The binder covered a mostly helical face of a response regulator from Dyella, where a patch of valine, phenylalanine and methionine lay among acidic side chains, with loops along one edge. Nothing here was measured: the complexes were predicted, and effects on binding were read from how their interfaces scored.

Target sequence: MKTVLLVDDNRDVLEVTAFMLEDAGYEVVAAHSSEQALQVASVRPDIGVVVTDLNLKQGMSGIEMGKAMHDEGLKCPMIVMSGDCEPPWEELQSWMRYLPKPFDRKTLLAAITEHA

Starting sequence of the 93-residue minibinder: PPRPLTLDEFERALLAAYPGYGERVEAAVAVARRVKERLDREAEHDAAVRASGGSAWVDFLLDVVLRRGRRDPALRESRIRRAERILARLEAQ

Modelled complex:
Amino acid sequence: MKTVLLVDDNRDVLEVTAFMLEDAGYEVVAAHSSEQALQVASVRPDIGVVVTDLNLKQGMSGIEMGKAMHDEGLKCPMIVMSGDCEPPWEELQSWMRYLPKPFDRKTLLAAITEHA
Amino acid sequence: PPRPLTLDEFERALLAAYPGYGERVEAAVAVARRVKERLDREAEHDAAVRASGGSAWVDFLLDVVLRRGRRDPALRESRIRRAERILARLEAQ
Repeated sequence: MKTVLLVDDNRDVLEVTAFMLEDAGYEVVAAHSSEQALQVASVRPDIGVVVTDLNLKQGMSGIEMGKAMHDEGLKCPMIVMSGDCEPPWEELQSWMRYLPKPFDRKTLLAAITEHA
Repeated sequence: PPRPLTLDEFERALLAAYPGYGERVEAAVAVARRVKERLDREAEHDAAVRASGGSAWVDFLLDVVLRRGRRDPALRESRIRRAERILARLEAQ
């Protein structure tokens, strides 16, 4: 339950967001693409929550990726990060929640505890 | 919520609140100020920069450097070094 799979193709987002989570006591496994994230998910059933960017420049979107993980048996909550003004509400699954960017440490942690 | 401080007010308040941290704190504050100023400037014209979390990240990283007394000394130093490395990388961009 304390392991977060963090997915974003932006190195700075990955590094700072991972720091915020690790500072709060979470173990973080980082992936920079949907392909890498799916590979990690296949060998880490202990992942308790997925935090992903919606817009992954290569491969699947974060939502598509989350659906694939769920279909393969990873049934954990998911936080979808996006800077878009209007998220694709109709595409979000029941185990997915939206987190608008930019966010600070407090908002990130609240999203995980309230939705995961 | 408090109204926003100017960059000068922000820097002055931080240095005043944390006296005695010497050259290391001053260096970290200087780097943070430059990175925050650049990111705020870029965010005026670039929605992707605005959405990346930039200015809020600088606030978090500087807070890590300044809040030293709540953890094991070795863990505190490790956290500070990590924040300093990230700030330096952001500045180099």

At the start, binder helix 4 laid W57, F60, L61 and V64 across the patch formed by target V13, V16, F19 and M20. Helix 5 also covered target F19, and paired its arginines with target D12, E15, E22 and D23. Each candidate carried one binder edit and was compared with the working design, meaning the best one up to that point.

With F60N, predicted binding was stronger. The phenylalanine on helix 4 had rested against target F19, M20 and R105. Asparagine kept the M20 contact and made a hydrogen bond to the backbone of target F103, which suggested that a compact polar group suited this border between patch and loop. Other contacts shifted too: binder L61 reached target V16, and binder R79 lost its salt bridge to target D23. The edit was carried forward.

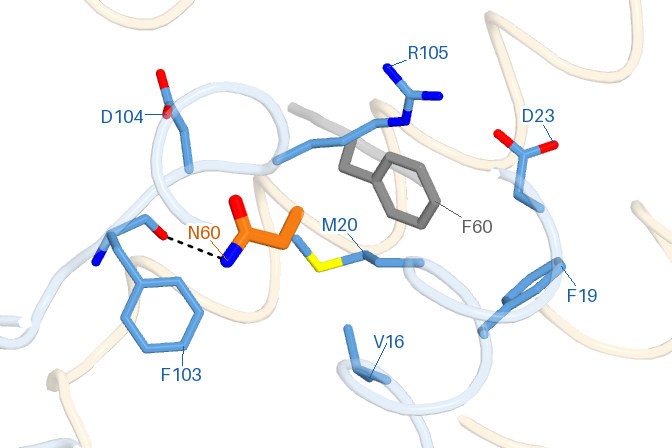
F60N is shown with the old side chain in gray, the new one in orange and target residues, including F19, M20, F103 and R105, in blue. Each close-up shows one of several predicted models, with close polar atoms joined by dashes; the text follows the consensus of the predictions, so the two can differ.

R82Y sent computed binding sharply down. The helix 5 arginine had lain against target F19 and formed a salt bridge with target E22. With tyrosine, the model could not place the binder reliably, so there were no new contacts to read. A broad, rigid ring may have been hard to accommodate here, and R82 stayed.

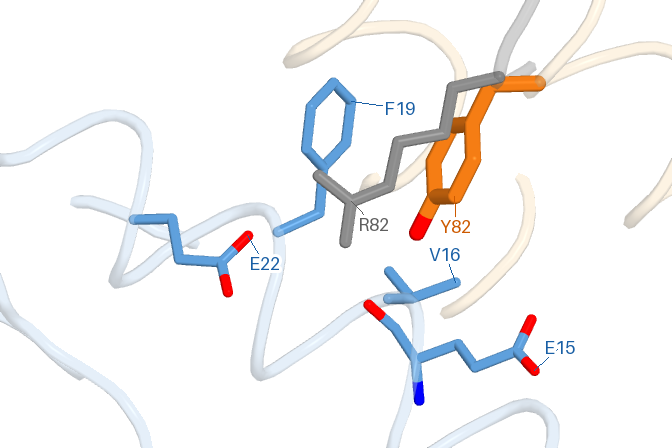
R82Y is shown beside target E15, V16, F19 and E22.

The W57R candidate was far less likely to bind, by the model, and was dropped. Tryptophan on helix 4 had spanned target D12, V13 and V16, whereas arginine touched only V13. A flexible, charged chain was probably a poor substitute for a wide ring over the valines, and the return of the salt bridge from binder R79 to target D23 did not compensate.

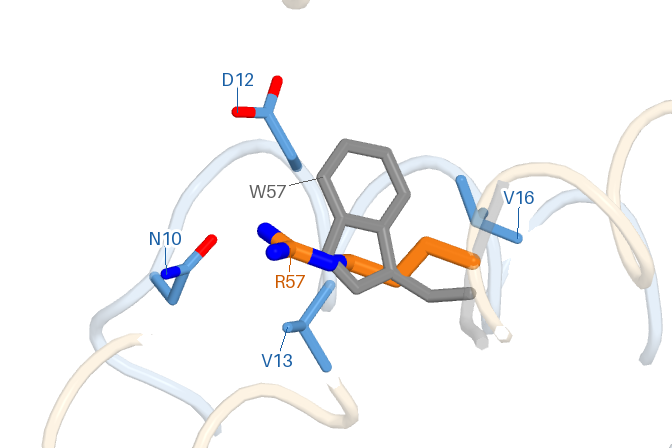
W57R appears with target N10, D12, V13 and V16.

R79S made predicted binding much stronger and entered the working design. This helix 5 arginine had leaned on target F19, which serine hardly reached. Binder R68 now settled against F19 and binder V65 left it, while binder W57 traded target D12 and V16 for F103. Since serine offered so little contact itself, the likely benefit was relief of crowding or charge repulsion among the binder's arginines.

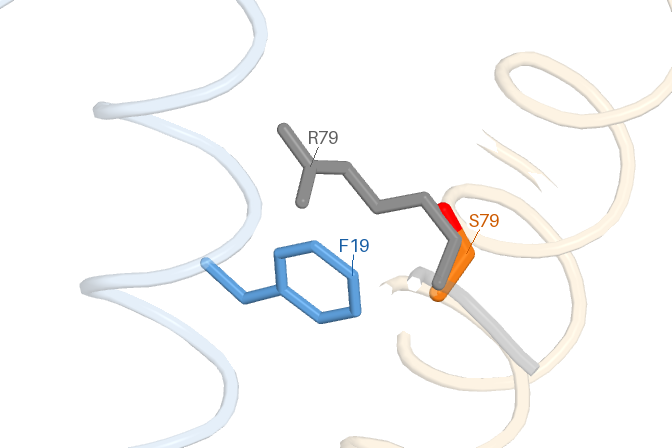
R79S is drawn next to target F19.

Computed binding went down with N60T, so asparagine was retained. Threonine touched target V16 and M20 but lacked the hydrogen bond to the target F103 backbone. Its hydroxyl sits closer to the main chain than an asparagine amide does, and it may simply have fallen short of the loop.

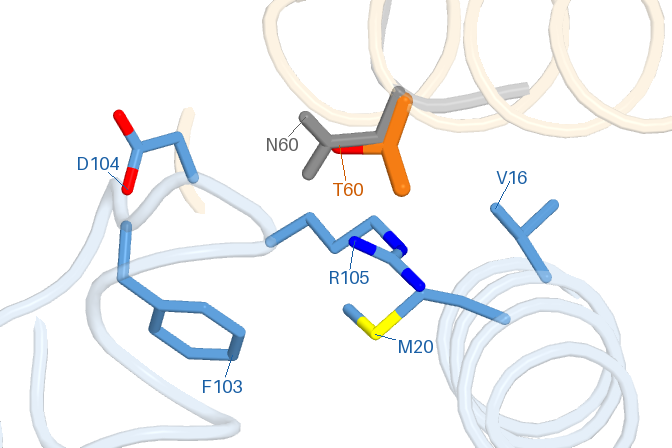
N60T is shown among target V16, M20, F103 and R105.

I86M left predicted binding about the same. Isoleucine on helix 5 had contacted target E15 and V16, and methionine contacted E15 and F19 instead. Binder W57 also moved from target F103 back to D12 and V16. Exchanging one nonpolar neighbor for another looked like an even trade, and the working design kept I86.

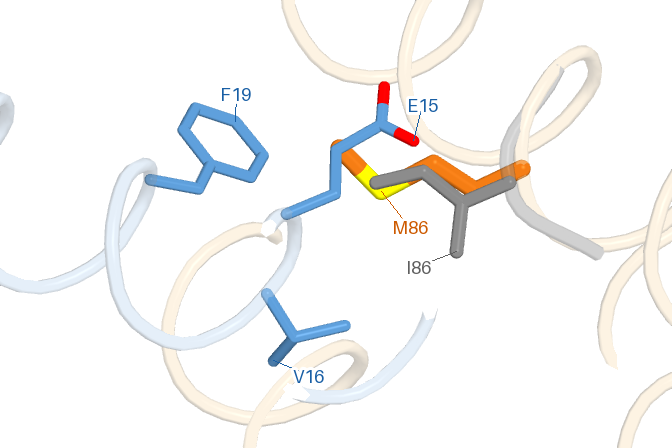
I86M appears beside target E15, V16 and F19.

For N60V, predicted binding was weaker, and the edit was set aside. Valine sat against target V16 and M20, as threonine had, and its side chain could not hydrogen-bond to the backbone of target F103. Extra nonpolar contact apparently did not replace what the amide had supplied.

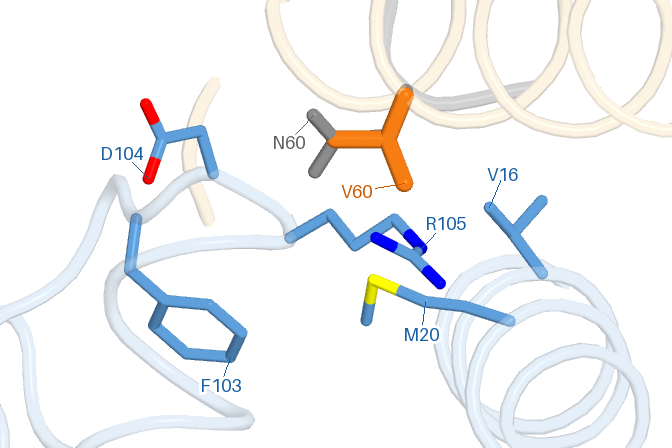
N60V is drawn with target V16, M20, F103 and R105.

I86R lowered computed binding by a wide margin and was not kept. Arginine gave up isoleucine's contact with target V16 and formed salt bridges with target D12 and E15. Meanwhile, binder R89 lost its bridge to E15 and binder Q93 lost its hydrogen bond to D12. The new charge seemed to compete for acids that already had partners, while taking nonpolar cover away from the patch.

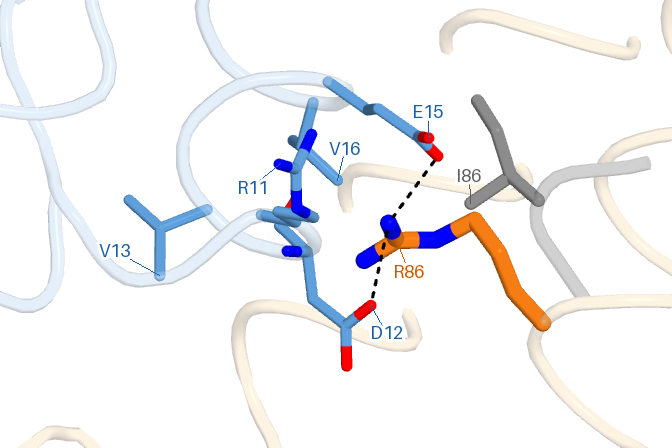
I86R is shown with target R11, D12, E15 and V16.

By the model, the Q93R candidate was about as likely to bind as the working design. At the binder's C-terminus, a hydrogen bond to target D12 became a salt bridge with the same residue. Charge pairs at a mobile chain end often add little because water competes for them, which may have applied here. Glutamine remained.

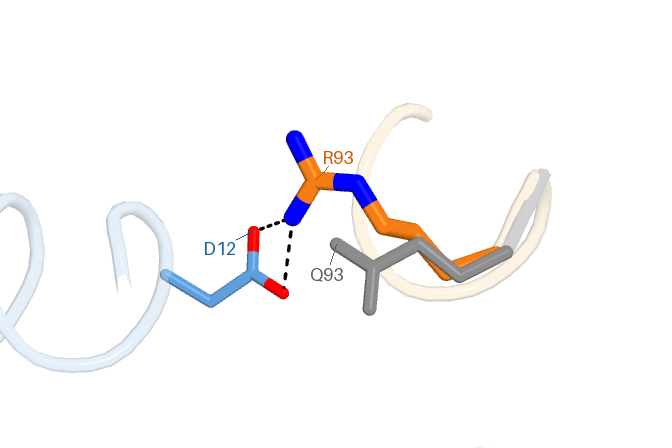
Q93R appears next to target D12.

With L90A, computed binding went up, and the edit was adopted. Leucine near the end of helix 5 had pressed on target D12, which alanine only grazed. Binder W57 regained target D12 and V16 in place of F103, and binder Q93 lost its hydrogen bond to D12. A bulky hydrocarbon is a poor neighbor for a carboxylate, so trimming it may have left the acid better hydrated or given the tryptophan room to settle.

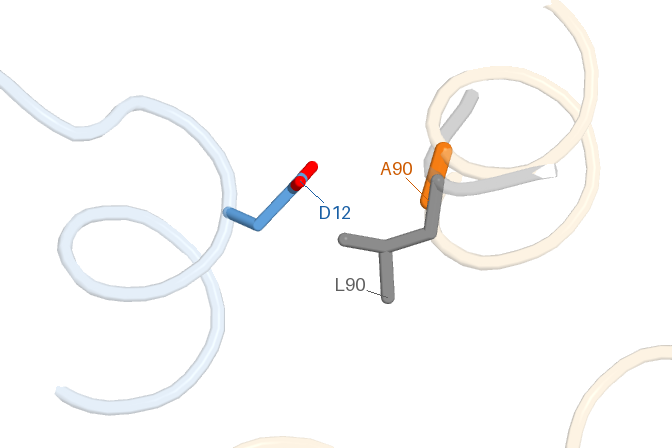
L90A is drawn beside target D12.

N60Y weakened predicted binding and went no further. Tyrosine preserved both the contact with target M20 and the hydrogen bond to the target F103 backbone, and it also rested against F103. However, binder V64 lost target M20 and binder I86 lost target E15. The hydrogen bond alone was evidently not enough, and the large ring may have disturbed how the two helices were seated.

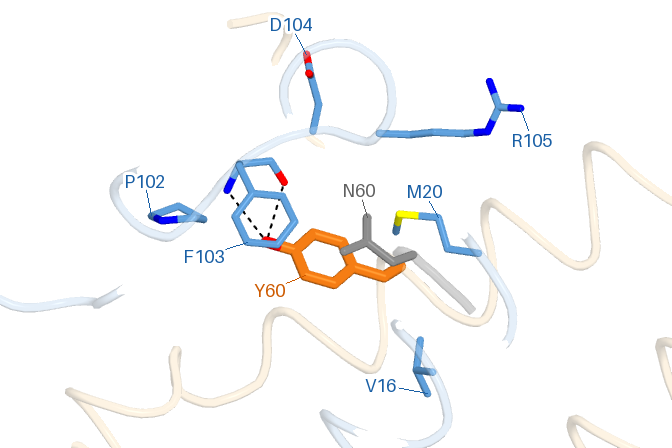
N60Y is shown among target M20, P102, F103 and R105.

After R82V, computed binding was essentially unchanged, so the working design kept arginine. Valine still touched target F19 but had no salt bridge to target E22, and binder I86 lost contact with target E15. That bridge therefore looked dispensable, which made its loss an unlikely explanation for the tyrosine result at this position.

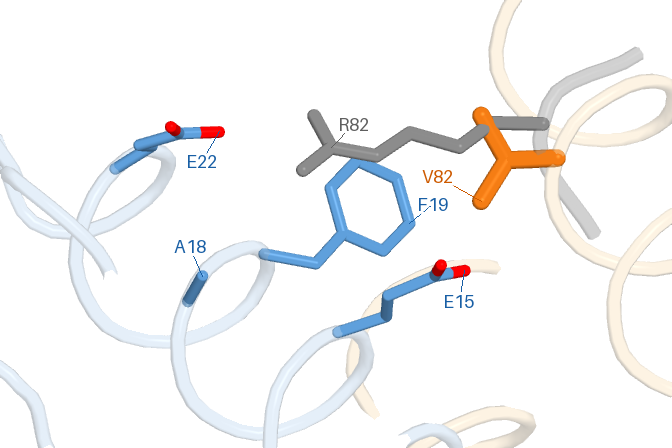
R82V appears with target E15, A18, F19 and E22.

R71A made no real difference to predicted binding and was not carried forward. The helix 4 arginine had formed a salt bridge with target D23, while alanine had no lasting contact with the target. Binder R67 picked up a bridge to D23, plausibly covering the loss.

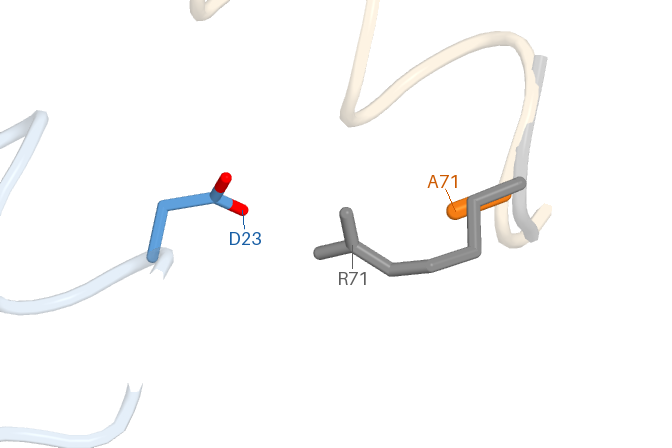
R71A is drawn next to target D23.

The model found the N60P candidate less likely to bind, and asparagine stayed. Proline held on to target M20 but lost the hydrogen bond to the backbone of target F103. It also lacks a backbone NH and can strain a helix, though the missing bond may have been reason enough.

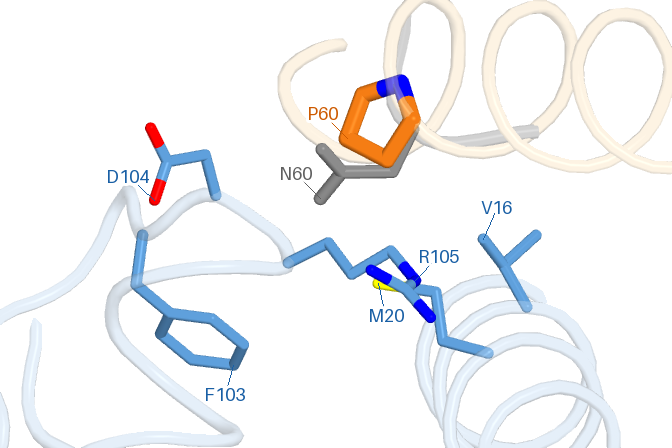
N60P is shown beside target V16, M20, F103 and R105.

With S52Y, computed binding held roughly level. Serine on binder helix 3 had only skimmed target N10, V13 and K101, and tyrosine made fuller contact with N10 and V13. The contacts did not explain why this brought no gain, and the edit was left out.

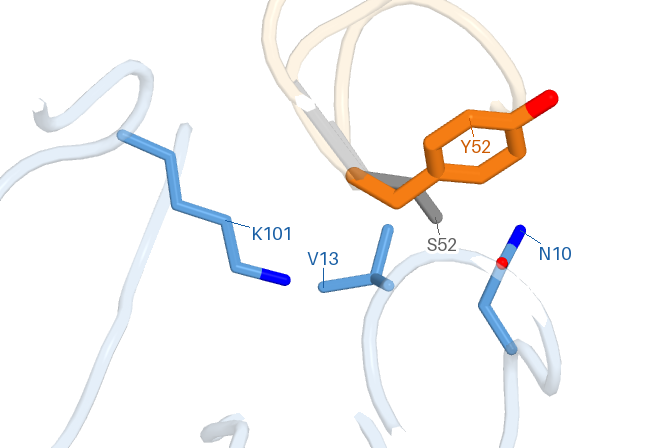
S52Y appears with target N10, V13 and K101.

R71K gave much the same predicted binding as the working design, which stayed as it was. Lysine preserved the salt bridge to target D23 and added a hydrogen bond to that residue's backbone. Either positive side chain seemed adequate at this edge of the interface.

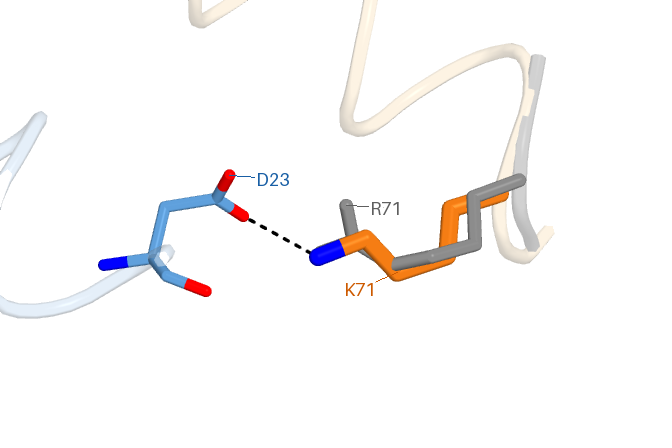
R71K is shown beside target D23.

Computed binding was likewise steady with R68K, and the edit was not taken up. Lysine on helix 4 reproduced the arginine's contacts, lying along target F19 and D23 and forming a salt bridge with D23. Both residues have a hydrocarbon stem and a positive tip, a reasonable match for an aromatic ring next to an acid.

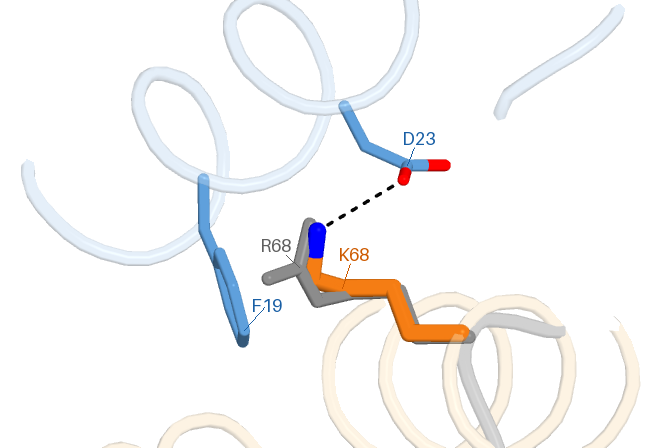
R68K is drawn with target F19 and D23.

The R82I candidate was neither clearly more nor less likely to bind, by the model, so R82 remained. Like valine, isoleucine kept the contact with target F19 and gave up the bridge to target E22. Binder R85 gained a salt bridge to target E15 as binder I86 lost touch with it. An aliphatic contact with F19 again appeared sufficient.

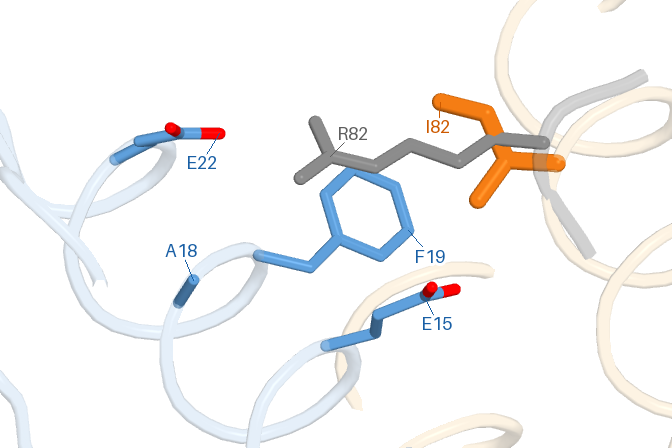
R82I is shown among target E15, A18, F19 and E22.

R67W produced no clear change in predicted binding and was not adopted. The helix 4 arginine had touched target R105, bringing like charges together. Tryptophan kept that contact without the charge and made a hydrogen bond to target D23, while binder D63 formed a salt bridge with R105 and binder V64 also reached it. These changes looked favorable, so the contacts left the flat result unexplained.

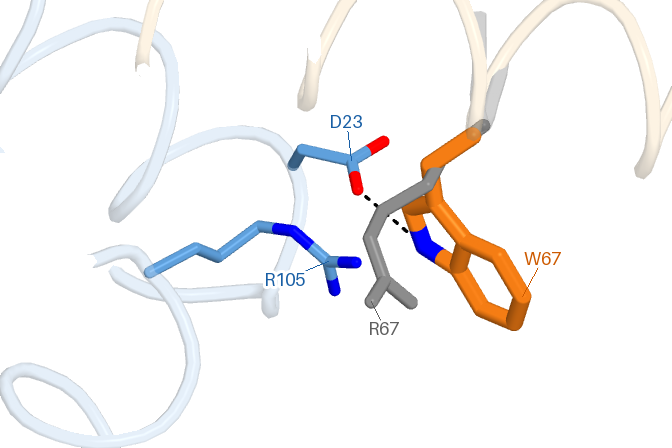
R67W appears with target D23 and R105.

The best design of the series was F60N/R79S/L90A. Its predicted binding was much stronger than that of the start, and its interface was modelled with confidence.

Final sequence: PPRPLTLDEFERALLAAYPGYGERVEAAVAVARRVKERLDREAEHDAAVRASGGSAWVDNLLDVVLRRGRRDPALRESSIRRAERILARAEAQ

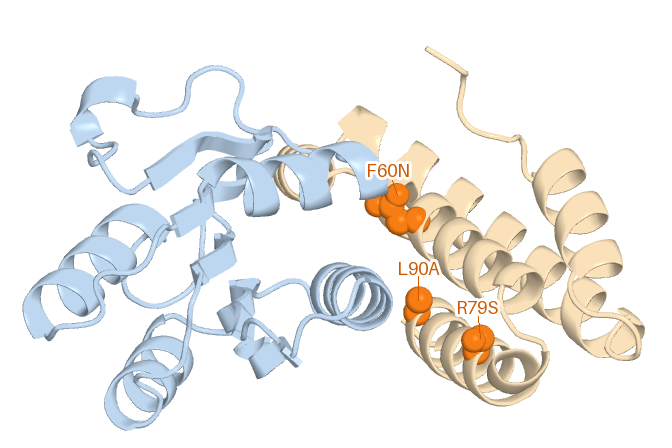
The whole final complex is shown with the target in pale blue, the binder in pale orange and the side chains of F60N/R79S/L90A as orange spheres.

Overall, the predictions favored nonpolar cover for target V13, V16, F19 and M20, supplied by binder W57, L61, V64 and I86. Tryptophan was much preferred to arginine at 57, and either isoleucine or methionine served at 86. The roles of L61 and V64 rested on contacts alone, since neither was edited. At binder position 60, asparagine beat every alternative tried, probably because it reached the target F103 backbone without the bulk of a ring. Small side chains were favored at binder positions 79 and 90.

Around that center, binder R68, R71, R82 and R89 paired with the target's acids, but the positions tested allowed some freedom: lysine at 68, lysine or alanine at 71, and valine or isoleucine at 82. What the predictions argued against was arginine in the nonpolar sites at binder 57 and 86, even when it made new salt bridges, along with tyrosine at 82 and aromatic, beta-branched or proline residues at 60.